# Mutating a minibinder against a bacterial carrier domain-containing protein

The target is a bacterial carrier domain-containing protein: MEKSEIKTKIIDMLNNLFPDFGVDTDILEFVDLIDDLGMDSMIFISIVIEVESTFDITVPDEMLLMENFRNVDEIIKIVENEINCKSAVKTNRG

The starting design is an 88-residue minibinder: SEAEEGRFARIVRIARRQALEEMGEAALYTEEGLDYRADLIVRTIIASGDEELKRELAERYRDPDYEEYEDDLEKVLVERALEKLENQ

Here is the predicted structure of the unmutated complex.
């Protein structure tokens, strides 16, 4: 999956999760979800679950920290890494 | 798939972790803690728009014999979460 497609899907899910903030989707890529948009525990869990469902991945337990989901770039890194790990595991699990 | 079977338990585990961070270990098993954790679970499911997760919640509530529950109070959390979902 292309990085640009990953980014688009992440921004779309964030727009759905932060509809009341009135944030322009063009700037969602650059904002701090915790400090600028007020991510709390409900939003954090929602992001994790949406990411795992959307990309068919499992985020490692050690990465399940709000700090690791702080912005779009950090989320993209997690998704790219787990997709690569899934591809390697796919050859072993079929 | 294996991912689907682990997703509900995963929501429960992450909700516990977040509740621990926000209210401390002593509060996790109080009525307030259980209500907060159930609220996190149901609101996560609603926000997902995933009808399969909603069905899983109802199925787990209706069949409490499943061995996949990892927490002694998970059944209580499922019951509370389902009640909250039905009131949405």
């Amino acid at each position: 999956m292309e990085k640009s497609e990953i980014k688009t899907k992440i921004i779309d899910m964030l727009n759905n999760l932060f509809p009341d903030f009135g944030v322009d989707t063009d700037i969602l890529e650059f904002v701090d979800l915790i400090d600028d948009l007020g991510m709390d525990s409900m939003i954090f869990i929602s992001i994790v679950i949406e990411v795992e469902s959307t990309f068919d991945i499992t985020v490692p337990d050690e990465m399940l920290l709000m700090e690791n989901f702080r912005n779009v770039d950090e989320i993209i890194k997690i998704v790219e890494n787990e997709i690569n790990c899934k591809s390697a595991v796919k050859t072993n699990r079929g | 798939s294996e991912a689907e079977e682990g997703r509900f338990a995963r929501i429960v585990r992450i909700a516990r972790r977040q509740a621990l961070e926000e209210m401390g270990e002593a509060a996790l098993y109080t009525e307030e803690g259980l209500d907060y954790r159930a609220d996190l679970i149901v609101r996560t499911i609603i926000a997902s728009g995933d009808e399969e997760l909603k069905r899983e919640l109802a199925e787990r509530y209706r069949d409490p014999d499943y061995e996949e529950y990892e927490d002694d109070l998970e059944k209580v959390l499922v019951e509370r979460a389902l009640e909250k979902l039905e009131n949405q």

Every structure and outcome here comes from computation, and none from a measurement of binding.

## E2->N

Problem: Binder E2 sits in the opening loop, with no steady target contact. Is the E2->N mutant a predicted upgrade or downgrade for binding?

Solution: Neither; a sideways move. N2 makes no steady contact either, and a few shifted interactions elsewhere have little net effect. The starting design remains the template, the best design so far and the basis for the next mutant.

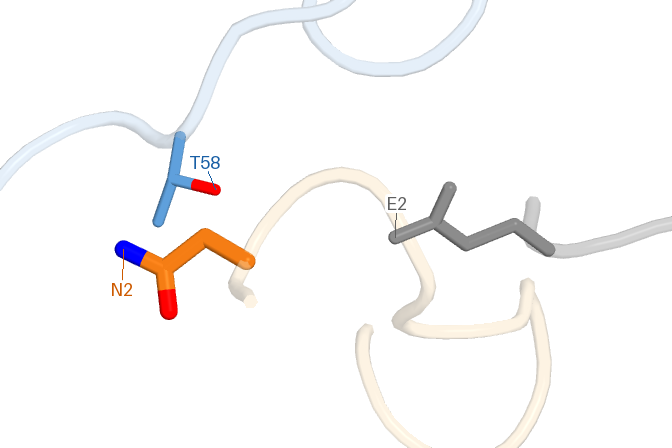
E2->N near target T58, with the old binder laid onto the new pose, the old side chain gray, the new one orange and target residues blue. Only one of the repeated predictions is pictured each time, with dashes for its possible hydrogen bonds; a bond that most other predictions lack is treated as absent in the text.

## A15->L

Problem: Binder A15, in helix 1, just grazes target I45. Would A15->L help or hurt the modelled interaction?

Solution: Hurt, badly. The mutant has no reliable bound arrangement. Leucine probably needs more room than this spot offers: a light contact does not always mean there is a cavity to fill.

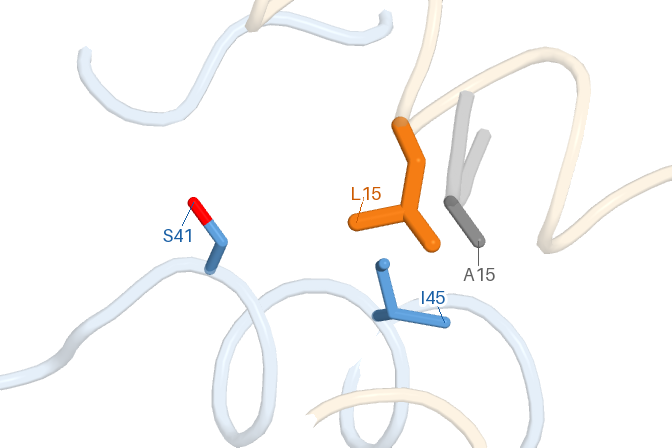
A15->L beside target S41 and I45.

## Q18->K

Problem: Binder Q18, in helix 1, hydrogen-bonds to target S41 and rests against S41, F44 and I45. Is Q18->K predicted to bind more strongly than the template?

Solution: No, much weaker. Lysine touches target S41, F44 and M66 but gives up I45 and the hydrogen bond. Binder E22 also loses its bond to S41. A charged tip seems a poor substitute for glutamine's neutral amide here.

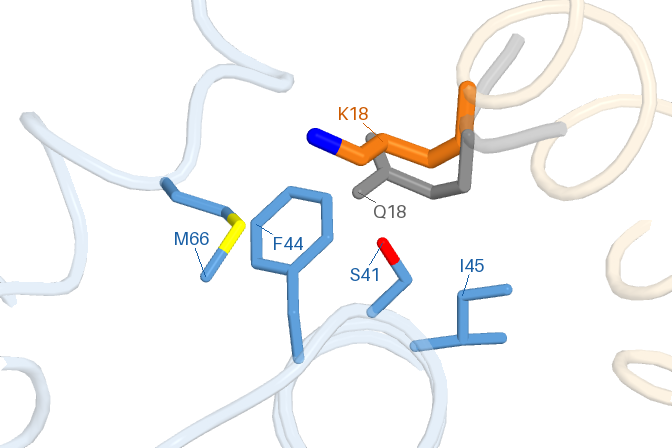
Q18->K with target S41, F44, I45 and M66.

## I14->L

Problem: Binder I14, in helix 1, lies against target I45 and L64. Does I14->L improve or worsen predicted binding?

Solution: It improves it. Leucine keeps those contacts and adds target V48 and I49. It is the same size as isoleucine but branches farther from the backbone, which likely fits this hydrophobic patch better. This mutant becomes the template.

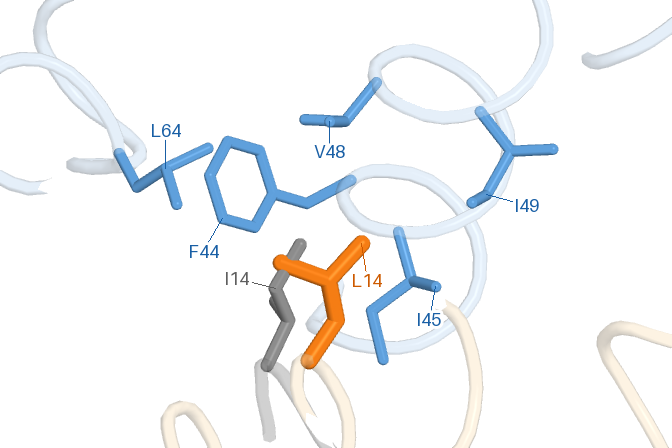
I14->L among target F44, I45, V48, I49 and L64.

## R7->K and R43->D

Problem: Binder R7, in helix 1, leans on target I49. Binder R43, in helix 3, touches target M42 and forms a salt bridge with target D40. Is R7->K with R43->D a predicted upgrade or downgrade?

Solution: An upgrade, and both mutations join the template. K7 still meets I49 and D43 still meets M42, while the salt bridge disappears. These contacts do not explain the gain, and neither mutation can take the credit alone.

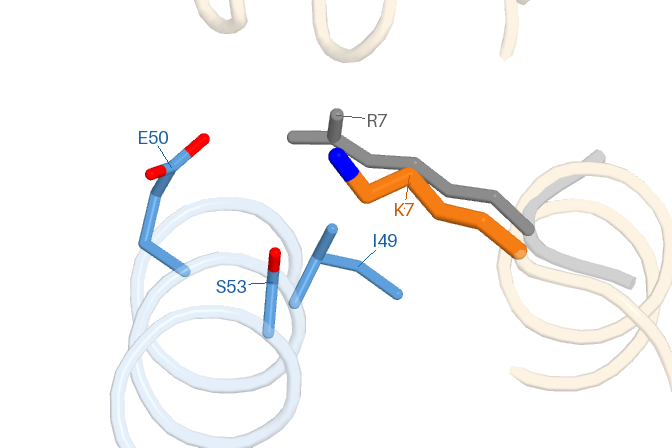
R7->K with target I49, E50 and S53.

## Q18->V

Problem: Binder Q18 combines a hydrogen bond to target S41 with packing against S41, F44 and I45. Would Q18->V help or hurt the predicted interaction?

Solution: Hurt. Valine holds on to F44 and I45 but loses S41, and a new contact between binder A47 and target M42 does not make up for it. Hydrophobic packing appears to be only part of glutamine's job.

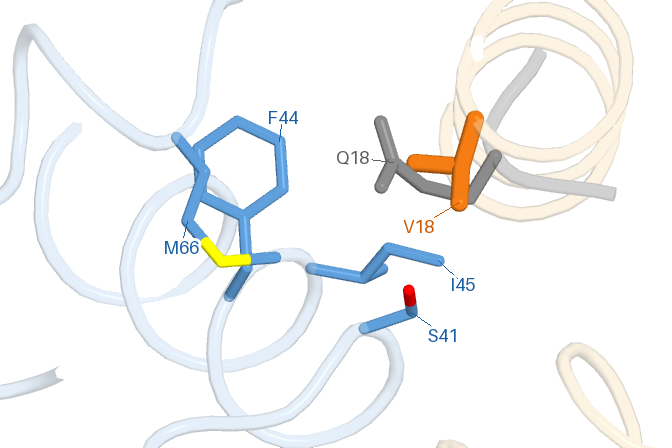
Q18->V with target S41, F44, I45 and M66.

## S1->H and T44->S

Problem: Binder S1, in the opening loop, has no lasting target contact, while binder T44, in helix 3, meets target I45. Is S1->H with T44->S expected to bind more strongly than the template?

Solution: No, weaker. H1 finds no steady partner, and S44 still touches I45. Losing threonine's methyl group may thin the packing, though the effects of the two mutations cannot be separated.

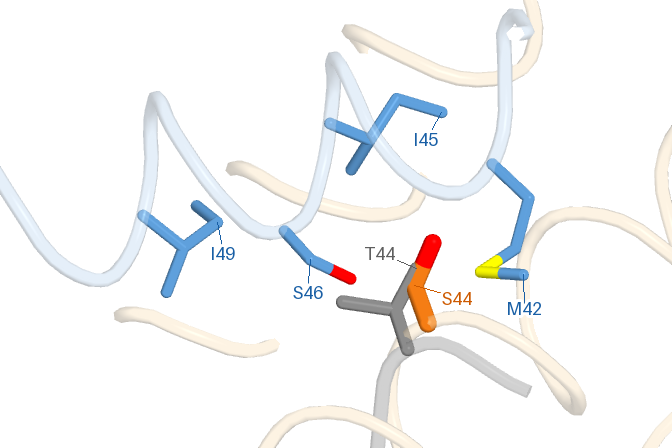
T44->S beside target M42, I45, S46 and I49.

## A15->S and Q18->G

Problem: Binder A15 brushes target I45, and binder Q18 engages target S41, F44 and I45. Do A15->S and Q18->G together improve or worsen computed binding?

Solution: They worsen it greatly. S15 has no steady contact, and G18 offers only a backbone hydrogen bond to S41. Binder E22 loses its bond to S41, although binder R10 gains a salt bridge with target D61. Removing glutamine's packing is a plausible cause, and glycine tends to loosen helices, but the serine may contribute too.

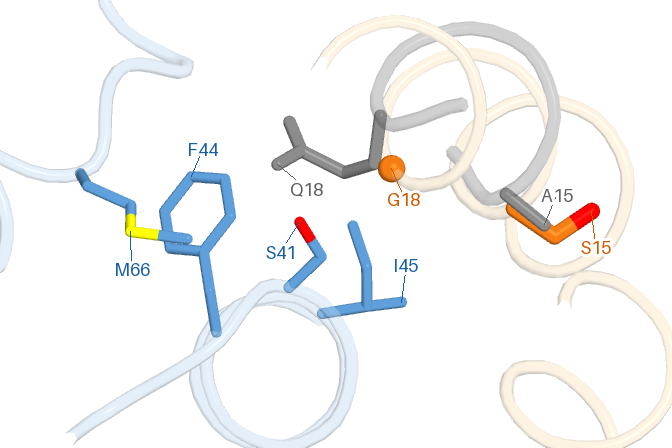
Q18->G and A15->S with target S41, F44, I45 and M66.

## T44->V

Problem: Binder T44 sits against target I45. For predicted binding, is T44->V an upgrade or a downgrade?

Solution: An upgrade, and V44 is carried into the template. Valine keeps I45 and also reaches target M42. It has nearly threonine's shape, with a methyl in place of the hydroxyl, so it probably suits these greasy neighbors better without needing much extra space. That reading also fits the earlier setback with serine.

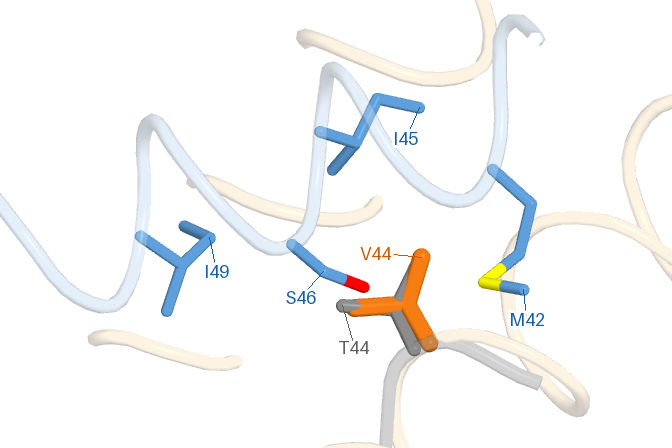
T44->V beside target M42, I45, S46 and I49.

## I11->A

Problem: Binder I11, in helix 1, presses against target I49. Would I11->A help or hurt the modelled interaction?

Solution: Hurt, by a wide margin. Alanine scarcely reaches I49, probably leaving a gap where isoleucine buries hydrophobic surface. A hydrogen bond appears between binder Y36 and target S41 but does not rescue the mutant.

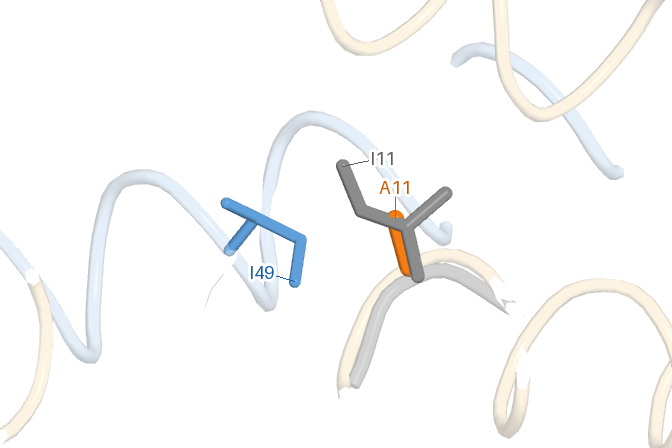
I11->A next to target I49.

## K7->N

Problem: Binder K7 also lies against target I49. Is K7->N predicted to be a stronger binder than the template?

Solution: No, far weaker. Asparagine makes only glancing contact with I49. Lysine and arginine both have a long carbon stem beneath their charge, and that stem likely supplies packing that a short, polar side chain cannot.

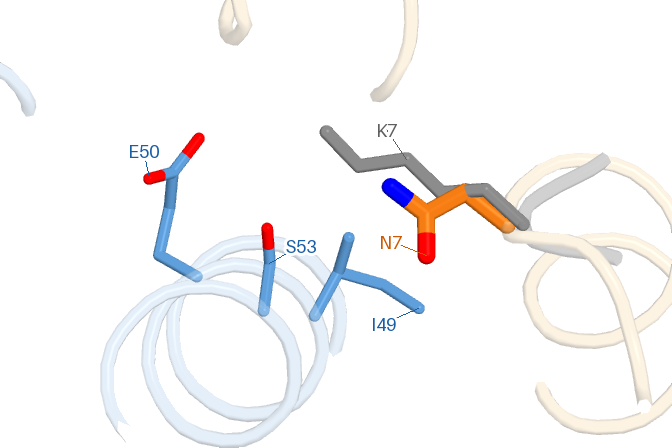
K7->N with target I49, E50 and S53.

## L14->I

Problem: Binder L14 contacts target I45, V48, I49 and L64. Does the reversion L14->I improve or worsen predicted binding?

Solution: It worsens it. Isoleucine again reaches only I45 and L64, while binder Y36 picks up a hydrogen bond to target S41. Leucine's advantage survives the changes elsewhere in the template, supporting the idea that reaching V48 and I49 matters.

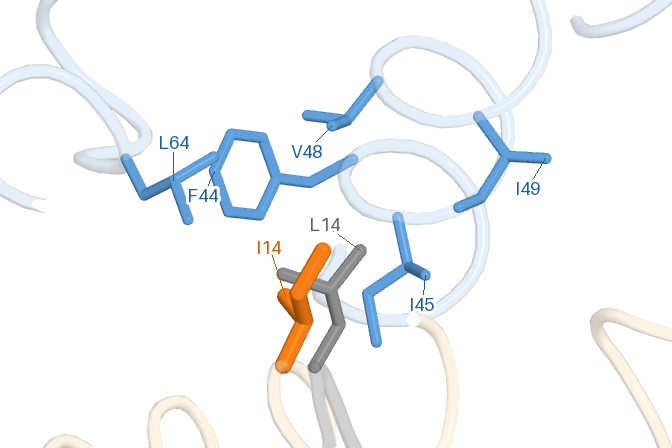
L14->I among target F44, I45, V48, I49 and L64.

## E5->Q

Problem: Binder E5, in the opening loop, has no consistent partner on the target. Is E5->Q a computed upgrade or downgrade?

Solution: A downgrade. Q5 has no steady partner either, and binder Y36 gains a hydrogen bond to target S41. The mutation removes a negative charge, but the contacts do not explain the loss.

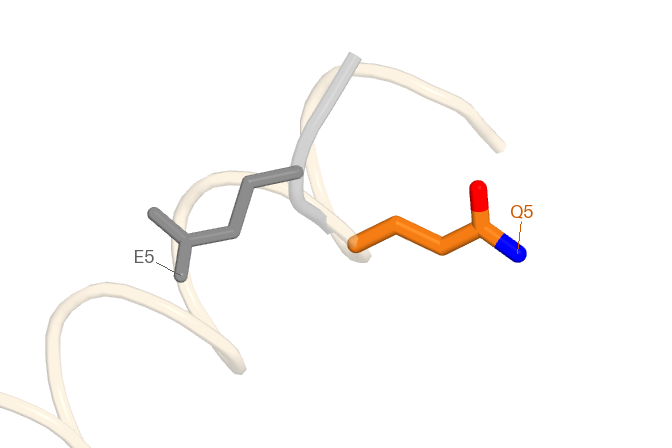
E5->Q, with the old binder laid onto the new pose and no target residue near enough to draw.

## R10->M and A15->E

Problem: Binder R10, in helix 1, touches target I49, forms a salt bridge with target E52 and hydrogen-bonds to the backbone of target V59. Binder A15 skims target I45. Would R10->M with A15->E help or hurt the predicted interaction?

Solution: Hurt, severely, leaving no trustworthy model of the complex. Methionine cannot reproduce arginine's polar bonds, and glutamate would bring bulk and charge next to hydrophobic I45. Either mutation, or both, could be responsible.

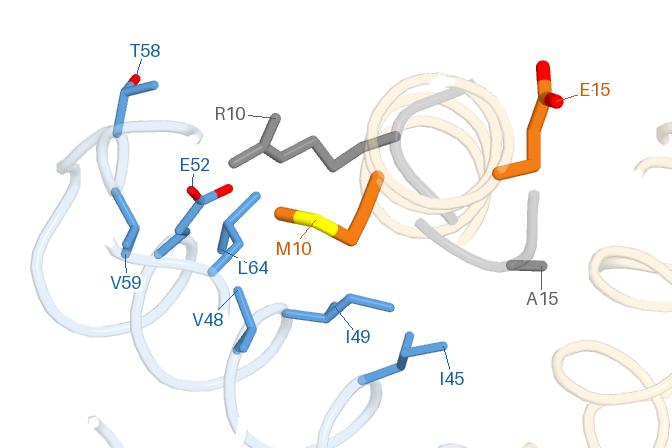
R10->M and A15->E with target I45, V48, I49, E52, T58, V59 and L64.

## L14->F

Problem: Binder L14 sits among target I45, V48, I49 and L64. Is L14->F expected to bind more strongly than the template?

Solution: No, much weaker, and the binder cannot be placed with confidence. Phenylalanine is hydrophobic, but its broad, rigid ring is probably too large for a site that distinguishes even leucine from isoleucine.

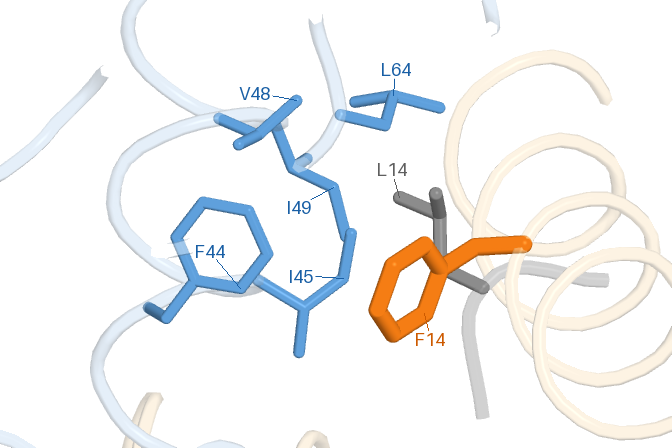
L14->F among target F44, I45, V48, I49 and L64.

## R17->L

Problem: Binder R17, in helix 1, hydrogen-bonds to the backbone of target D61 and L64 and also rests on L64. Does R17->L improve or worsen modelled binding?

Solution: It worsens it. Leucine preserves the packing but loses the hydrogen bonds, while binder Y36 gains one to target S41. Arginine likely earns its place by donating hydrogen bonds to exposed backbone carbonyls, which a hydrocarbon side chain cannot do.

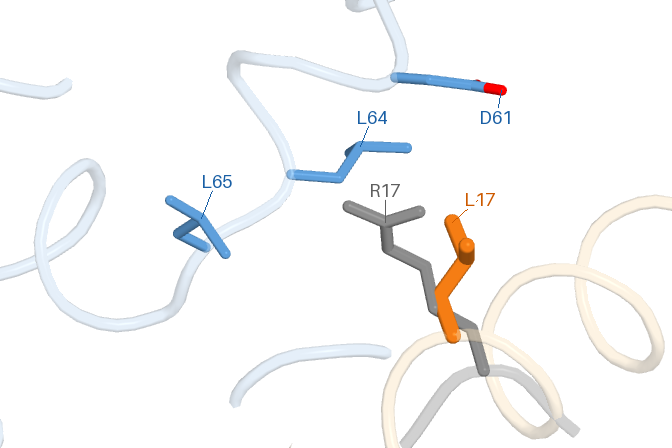
R17->L near target D61, L64 and L65.

## L14->D and K75->N

Problem: Binder L14 meets target I45, V48, I49 and L64, whereas binder K75, in helix 6, has no steady target contact. Is L14->D with K75->N a predicted upgrade or downgrade?

Solution: A large downgrade, with no dependable bound structure. Burying a charged aspartate among hydrophobic side chains is costly, making L14->D the likelier cause, although a contribution from K75->N cannot be excluded.

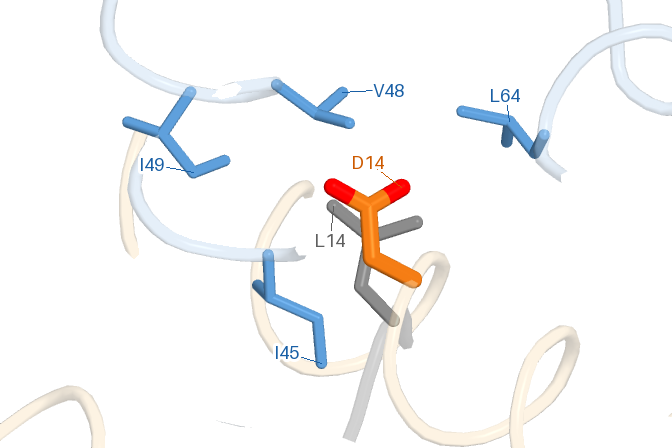
L14->D among target I45, V48, I49 and L64.

## L40->E

Problem: Binder L40, in helix 3, lies against target S41 and M42. Would L40->E help or hurt the computed interaction?

Solution: Hurt, a great deal. Glutamate retains M42 but loses S41. Its charge is probably unwelcome where leucine provides a nonpolar surface, and repulsion from target D40 might add to the cost.

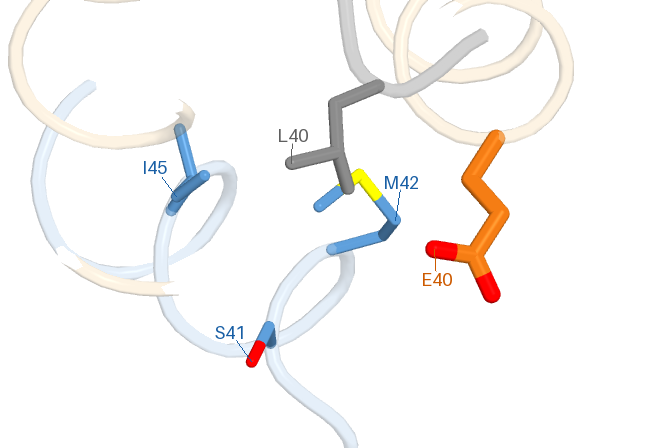
L40->E beside target S41, M42 and I45.

## S48->K

Problem: Binder S48, in helix 3, only brushes target E50. Is S48->K predicted to bind more strongly than the template?

Solution: No, weaker. Lysine forms a salt bridge with E50 and touches target I49, so the contacts alone do not explain the result. One possibility is that immobilizing a flexible side chain and stripping water from the charges costs more than the pairing returns.

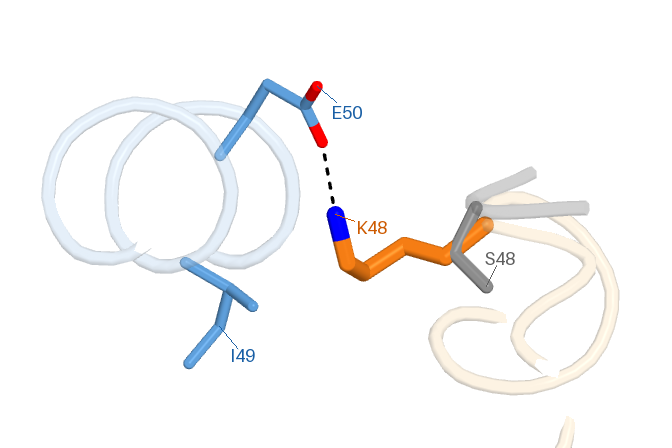
S48->K with target I49 and E50.

## The resulting design

The best design carries R7->K, I14->L, R43->D and T44->V. It is predicted to bind far better than the starting design, and its interface is modelled with confidence.

Its sequence is: SEAEEGKFARIVRLARRQALEEMGEAALYTEEGLDYRADLIVDVIIASGDEELKRELAERYRDPDYEEYEDDLEKVLVERALEKLENQ

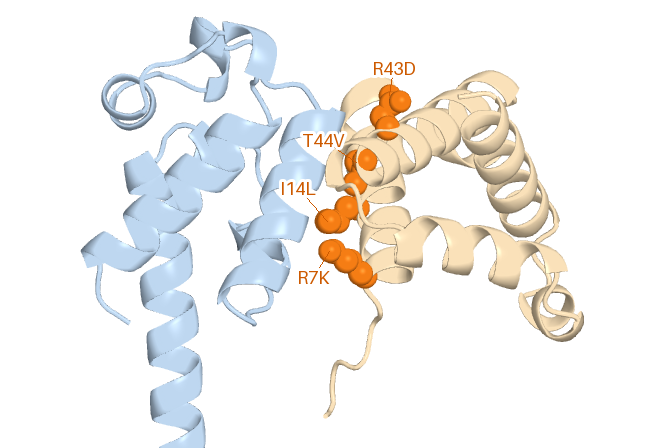
The whole final complex, with the target pale blue, the binder pale orange and side chains that differ from the start as orange spheres.

## What this target wants from a binder

The predictions favor closely fitted hydrophobic side chains over target M42, I45, V48, I49 and L64. On binder helix 1, that means leucine at position 14, a substantial nonpolar residue such as isoleucine at 11, a long stem such as lysine's at 7, and a small alanine at 15. On binder helix 3, L40 and V44 cover target M42 and its neighbors. Binder D43 also touches M42, though its own contribution is unresolved.

Around this patch, the predictions favor polar groups with specific partners. Binder Q18 hydrogen-bonds to target S41 while lying against F44 and I45, and binder R17 bonds to the target backbone at D61 and L64. In the final model, binder R10 also engages target E52 and the V59 backbone, binder R13 pairs with target D61, and binder E22 bonds to target S41, though no mutant isolates their roles.

The changes to avoid, going by these predictions, are short side chains at binder positions 7 and 11, extra bulk at 14 and 15, negative charge at 40 and probably 14, and loss of the hydrogen bonds at 17 and 18. An added salt bridge, as at 48, is no guarantee of progress. The clearest predicted gains come from side chains of about the same size whose shape or polarity better matches the target's hydrophobic surface.